The target was the MPN domain of the UPF0758 protein YicR from Escherichia coli O9:H4. Its site was a largely helical surface of hydrophobic and basic side chains, bordered by loops, and the binder was an antibody Fv.

Target sequence: PLLSPEMTREFLQSQLTGEEREIFMVIFLDSQHRVITHSRLFSGTLNHVEVHPREIIREAIKINASALILAHNHPSGCAEPSKADKLITERIIKSCQFMDLRVLDHIVIGRGEYVSFAERGWI

Starting design: VH: EVQLVQSGAEVKKPGSSVKVSCKASGGMSPNSYISWVRQAPGQGLEWMGAIRRLNGFTNYAQKFQGRVTITADESTSTAYMELSSLRSEDTAVYYCARLYQRTMALRYWGQGTLVTVSS VL: NFMLTQPHSVSESPGKTVTISCTRSSGELIIKLLQWYQQRPGSAPTTVIYEAKKRRSGVPDRFSGSIDSSSNSASLTISGLKTEDEADYYCQSFDIDDPSLIFGGGTKLTVL

Modelled complex:
């Protein structure tokens, strides 16, 4: 089914609100922007997630995804992206562009708030 | 039928530059990437970089950063590879090929252009 | 970037079977990003196998590709060898984290 921006945010809030650790999550979409699946990526520290673009892109290739929505939470409750968040987003976008895989947004979930990279014009 | 036709062989002196052309015909999409690969005599294949023809977006192999410039002129369906500061080890056959983005496979190779760098 | 290692040369008699290996040094081989090329002397390479196992149109079915995840390697197998199969063979993949096409060192196949 097609995701609306509101449905996407509600889903991500349901998945990521209240989590004690940073969790990085990817929604994989087909060429018509229908959801194929979603996947949680977690790398190993209480408040830090190490994201490897290879793992995201490998999964996208395996399932024939054409587009992605990225997401993660901040356990602090503040949704403002860090410099590290922006840097990893740029790395993912660059790697995806070469492989014709489109990153539609990156959504950061806090307590009762969110930031969308697309709404900020960063994507 | 997609065809890639390259410019002819060149002999160059160390320190100079070479610019090899690669003309696409036969219906290749302007959204496609053209990749450049070289092969020194008796040696294997070495990727140099690629360009997306439509918008000029480039990716270069780290080894060639700073020395290689890949460009495209979509009005003539031609891609170019320029290698500067030539050395004797740059003697090689230079190929262009269509890069398929989802598999990163090379298909439809040009005939190759021999560039000889001699003092 | 990772490396793809191939034997420098292999030889076998007509009618027999040869296997050429391609081992990735770090990180997992990705089936959809693994190709095999054949190059005859004086000619540009041509694709024989793409996506690790799929034959290009016109390639005989005696050419096949496989993956062994336990050894992190791919193989090109040529059965019923013919003298026309004598060529250099290259595997190729792509480094997602540091975008680059990676070629194996090549294998010279001699048909004796």

All structures and binding outcomes described here were computed rather than measured. Numbering is sequential along each chain; binder residues are marked VH or VL, and unmarked residues belong to the target. In the starting model, which served as the first working design, the VH loops and CDR-L3 gathered around Phe98 and Met99, while VL also reached Arg54, Ile57, Arg58 and Ile61.

The first mutant changed VL lysine 32 to alanine, VL phenylalanine 94 to valine and VL proline 99 to leucine, and was predicted to grip the target more loosely than the working design. The lysine had rested against Ile61, the phenylalanine against Phe98 and Met99, and the proline against Phe98. No reliable complex emerged, possibly because the smaller alanine and valine left hydrophobic surface uncovered.

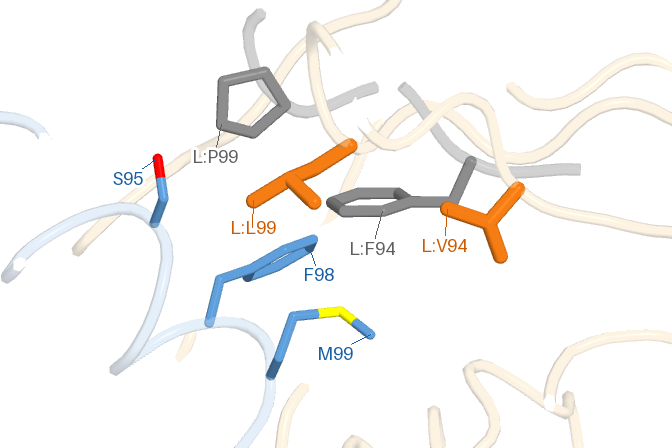
VL proline 99 to leucine and phenylalanine 94 to valine, with old side chains gray, new ones orange and target Ser95, Phe98 and Met99 blue. The close-ups each come from a single predicted structure, whose polar contacts are dashed; a bond that most other predictions lack is treated as absent in the text.

With VH asparagine 31 changed to arginine and VH phenylalanine 57 to leucine, the predicted advantage went to the mutant. The CDR-H2 leucine kept the contact with Gln97, while the CDR-H1 arginine brushed Asp100, where asparagine had made no lasting contact. Charge attraction may have helped, though neither change was tested alone. Both were carried forward.

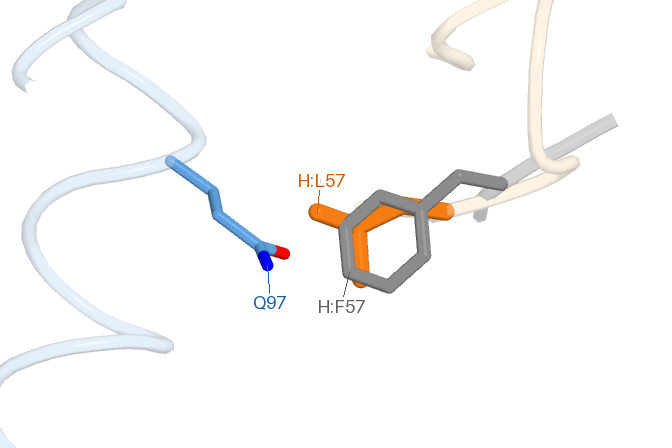
VH phenylalanine 57 to leucine, beside Gln97.

A mutant combining VH tyrosine 33 to isoleucine, VL glutamate 28 to glutamine and VL lysine 32 to valine was predicted to bind more weakly than the working design. Isoleucine still met Phe98, and glutamine gained a backbone hydrogen bond with Arg58. Valine stayed against Ile61 but could not reproduce the lysine's hydrogen bond to Asn64, and VH Arg52 lost its salt bridge to Asp100. These polar losses may have outweighed the gain.

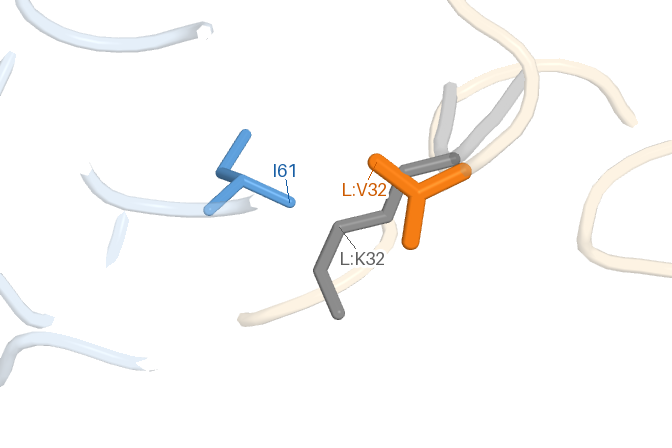
VL lysine 32 to valine beside Ile61, with the old binder superimposed on the new pose.

For VH alanine 50 to tyrosine, the computed outcome was a large loss of binding. This CDR-H2 alanine had lain directly against Phe98, and the mutant could not be placed reliably. The small methyl group probably left room for the target's ring that tyrosine took away.

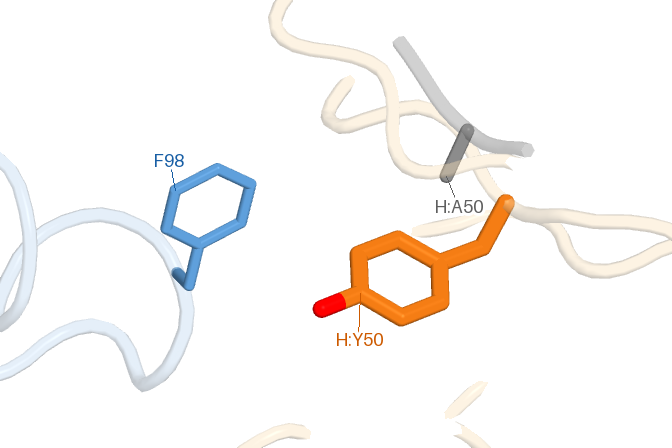
VH alanine 50 to tyrosine, beside Phe98.

After VH asparagine 59 was changed to methionine, VH arginine 102 to threonine and VL lysine 32 to tyrosine, the target was expected to be bound far worse. The asparagine had touched Phe98, both basic residues had hydrogen-bonded to Asn64, and the arginine also to the Ala65 backbone. The binding mode became uncertain, perhaps for want of these long, flexible donors.

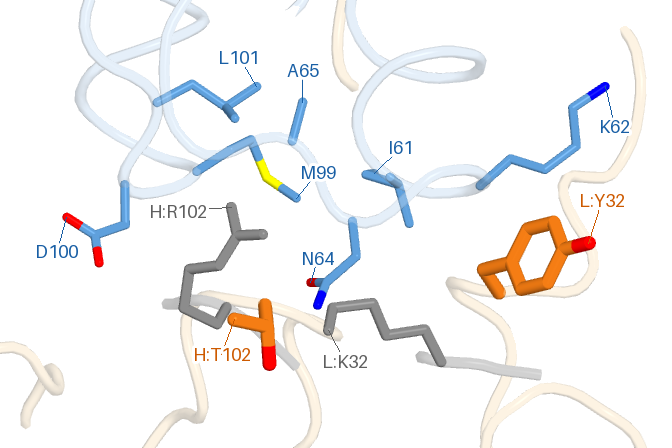
VH arginine 102 to threonine and VL lysine 32 to tyrosine, near Ile61, Asn64 and Ala65.

Once VH alanine 50 and VH methionine 104 were both changed to phenylalanine, the predicted grip was far looser. Both original residues had contacted Phe98, and the methionine also Met99. No dependable pose was found, again consistent with crowding by a ring at VH position 50, although the other change may have contributed.

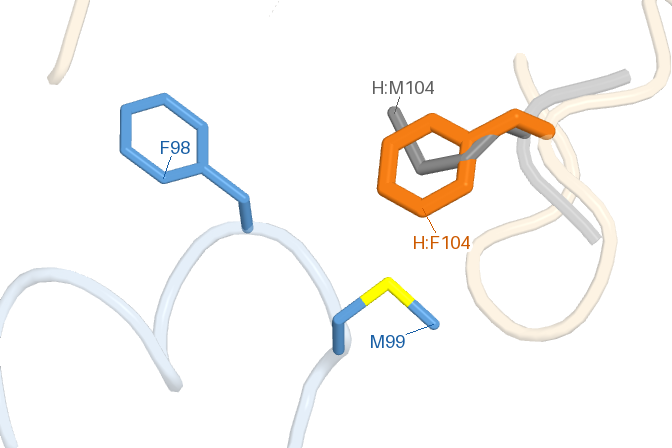
VH methionine 104 to phenylalanine, beside Phe98 and Met99.

For VL isoleucine 96 to glutamine with VL aspartate 97 to histidine, the predicted advantage lay heavily with the working design. In CDR-L3, the isoleucine had spanned Arg54, Ile57, Arg58 and Ile61, and the aspartate had formed a salt bridge with Arg54. Removing hydrophobic cover and negative charge together plausibly explained why no convincing complex formed.

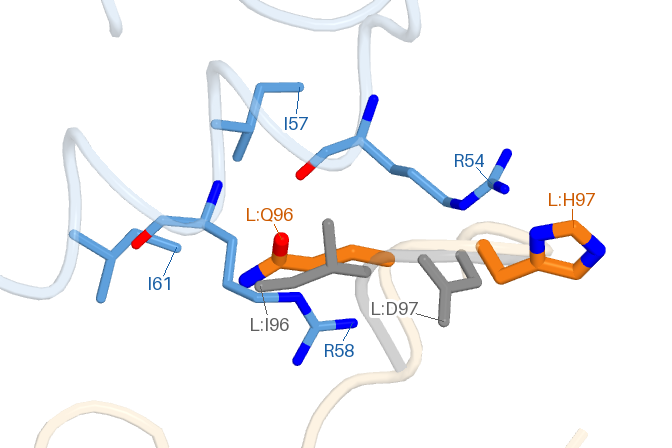
VL isoleucine 96 to glutamine and aspartate 97 to histidine, near Arg54, Ile57, Arg58 and Ile61.

The mutant with only VL proline 99 to leucine was predicted to bind more tightly and became the working design. Leucine retained proline's contact with Phe98 and also reached Ser95, suggesting a fuller fit against the helix. The first mutant's loss therefore probably came from its other changes, though the background differed.

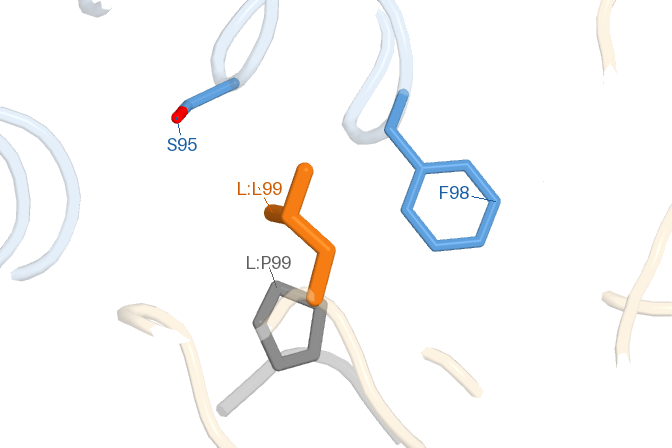
VL proline 99 to leucine, beside Ser95 and Phe98.

The computed outcome for VH tyrosine 33 to leucine, VL isoleucine 30 to asparagine and VL isoleucine 96 to leucine was a gain in binding. VH Leu33 kept the Phe98 contact without an aromatic ring, VL Asn30 let go of Arg58, and VL Leu96 lay along Arg54 and Arg58 instead of Arg54 and Ile57. Gln97 gained packing from VH Arg52 and a hydrogen bond from VH Asn55. No single change could be credited, and all three were kept.

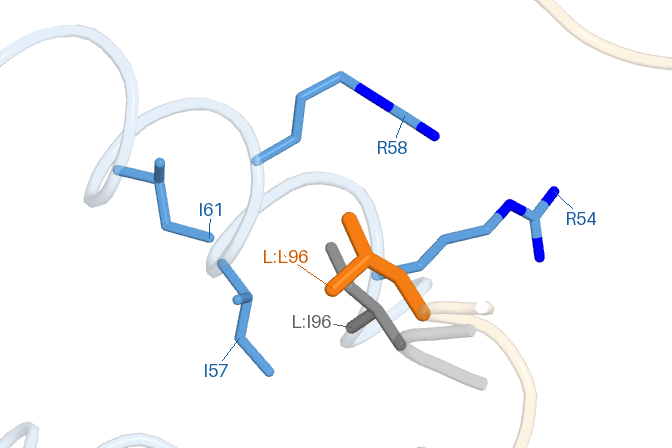
VL isoleucine 96 to leucine, near Arg54, Ile57, Arg58 and Ile61.

Following the changes of VH arginine 52 to tyrosine and VH methionine 104 to isoleucine, predicted binding was worse than the working design's. Tyrosine preserved the Gln97 contact, but isoleucine held only Met99 and lost Phe98. Methionine's longer, unbranched chain may have fitted this patch better.

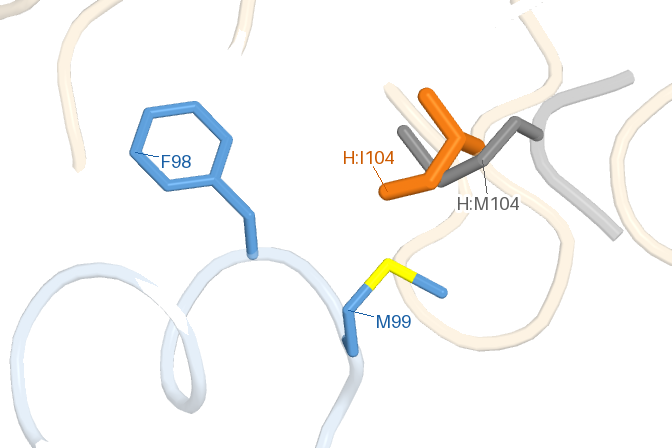
VH methionine 104 to isoleucine, beside Phe98 and Met99.

With VH arginine 52 and VH glutamine 101 both changed to serine, and VL phenylalanine 94 to valine, the modelled grip loosened. VH Ser52 no longer reached Gln97, nor VL Val94 Phe98 and Met99. VH Ser101 kept Met99 but lost Asp100 and the hydrogen bonds to the Gln97 and Phe98 backbone. New packing by nearby leucines apparently failed to compensate for the shortening.

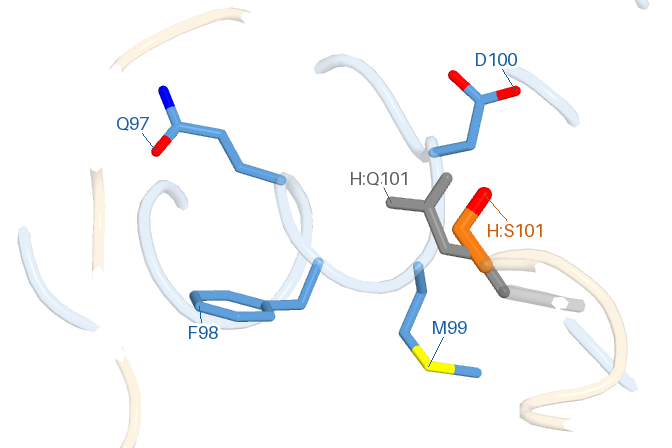
VH glutamine 101 to serine, near Gln97, Phe98, Met99 and Asp100.

When VH leucine 57 to tyrosine, VH arginine 102 to tyrosine and VL leucine 99 to glutamine were combined, the working design held a large predicted advantage. VH Leu57 had only grazed the target, but the arginine had bonded to the Ala65 backbone and VL Leu99 had covered Ser95 and Phe98. Losing that donor and hydrophobic cover was a possible cause, though no trustworthy pose was available to check.

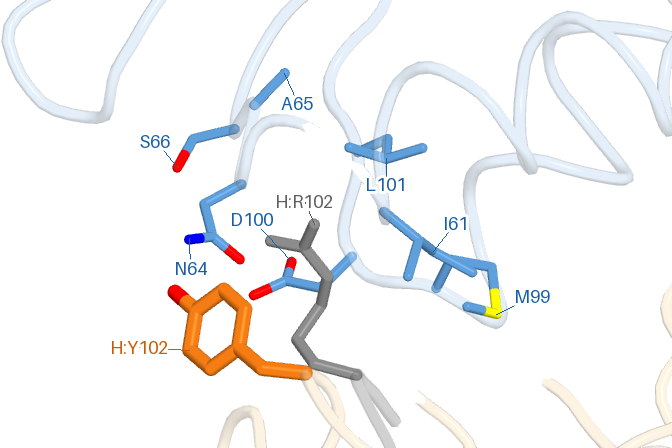
VH arginine 102 to tyrosine, near Asn64, Ala65, Ser66 and Asp100.

The VH glutamine 101 to leucine mutant was predicted to bind far more weakly. In CDR-H3, leucine still touched Asp100 but lost Met99 and could not hydrogen-bond to the Gln97 and Phe98 backbone. A restored salt bridge from VH Arg52 to Asp100 did not offset this, suggesting that glutamine's reach and polar tip both mattered.

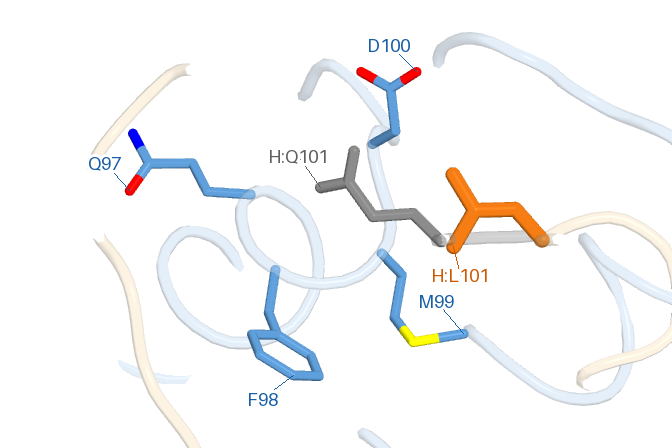
VH glutamine 101 to leucine, near Gln97, Phe98, Met99 and Asp100.

Changing VH arginine 52 to asparagine, VH asparagine 59 to methionine and VH methionine 104 to valine produced a large computed loss. VH Asn52 scarcely reached Gln97, which also lost its hydrogen bond from VH Asn55. VH Met59 maintained contact with Phe98, whereas VH Val104, like isoleucine earlier, retained only Met99. Shorter side chains again seemed costly.

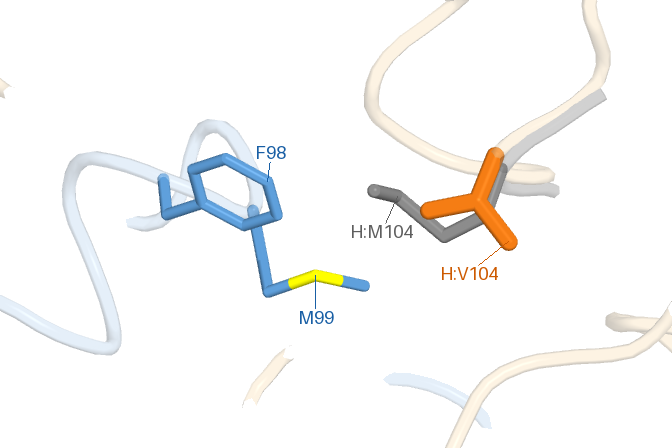
VH methionine 104 to valine, beside Phe98 and Met99.

After VH asparagine 55 was changed to tyrosine, VH leucine 99 to serine and VH threonine 103 to serine, the target was predicted to be bound better. Tyrosine replaced a hydrogen bond to Gln97 with packing, and neither serine made steady contact, where the leucine had skimmed Phe98. VH Arg31 settled against Asp100, and VH Arg52 bonded to the Phe98 backbone. The broad ring or an indirect loop adjustment may have helped, and all three changes were retained.

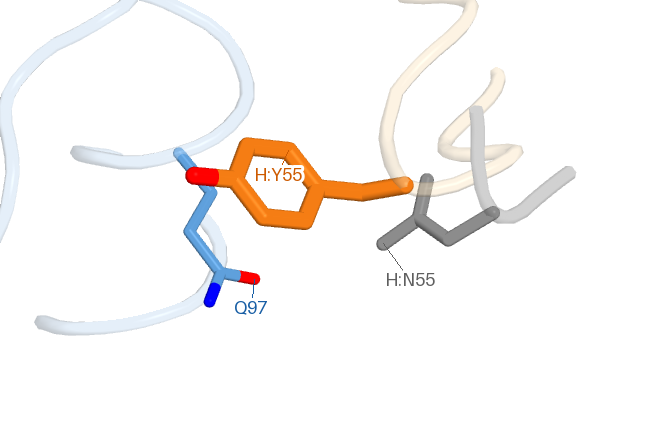
VH asparagine 55 to tyrosine, beside Gln97.

Once VH glutamine 101 was changed to asparagine and VL leucine 96 to arginine, the predicted grip was far looser than the working design's. The shorter amide nearly lost contact with Asp100. The arginine touched Ile57 and Ile61 as well as the leucine's partner Arg58, but probably repelled the latter, and VL Lys32 lost its hydrogen bond to the Ile61 backbone.

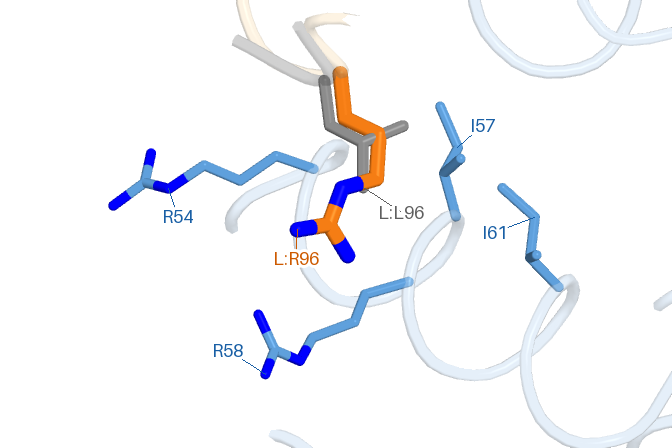
VL leucine 96 to arginine, near Arg54, Ile57, Arg58 and Ile61.

The best design overall carried VH Arg31, Leu33, Tyr55, Leu57, Ser99 and Ser103, together with VL Asn30, Leu96 and Leu99. It was predicted to bind far better than the start, with a confidently modelled interface.

Final design: VH: EVQLVQSGAEVKKPGSSVKVSCKASGGMSPRSLISWVRQAPGQGLEWMGAIRRLYGLTNYAQKFQGRVTITADESTSTAYMELSSLRSEDTAVYYCARSYQRSMALRYWGQGTLVTVSS VL: NFMLTQPHSVSESPGKTVTISCTRSSGELNIKLLQWYQQRPGSAPTTVIYEAKKRRSGVPDRFSGSIDSSSNSASLTISGLKTEDEADYYCQSFDLDDLSLIFGGGTKLTVL

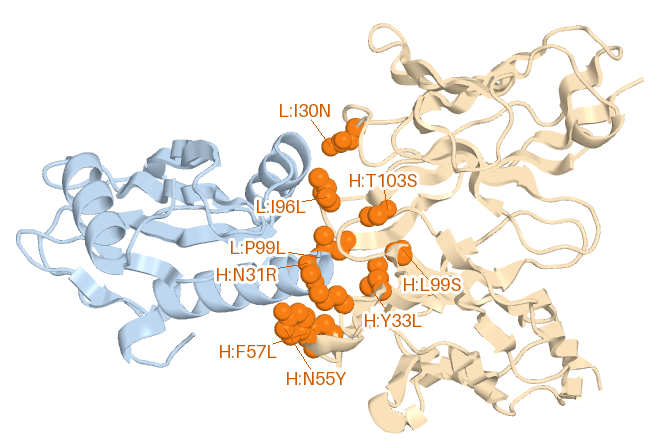
The final complex, with the target pale blue, the binder pale orange and side chains that differ from the start as orange spheres.

Overall, the predictions favored hydrophobic cover for Phe98 and Met99, supplied by VH Leu33, VH Leu57, VH Met104, VL Phe94 and VL Leu99, with a small residue at VH position 50 and VH Tyr55 against Gln97. Around this core they favored long polar side chains: glutamine at VH position 101, arginines at VH positions 31, 52 and 102 near Asp100, and VL Lys32 bonding to the Ile61 and Lys62 backbone. The basic helix was suited by acidic VL Asp97 opposite Arg54 and aliphatic VL Leu96 along Arg58. The predictions argued most directly against an aromatic ring at VH position 50 and against replacing VH Gln101. On the weaker evidence of combined changes, they also disfavored branching at VH position 104, shrinking VL Phe94, replacing VL Lys32, VH Arg52 or VH Arg102, and placing a polar or positive side chain at VL position 96.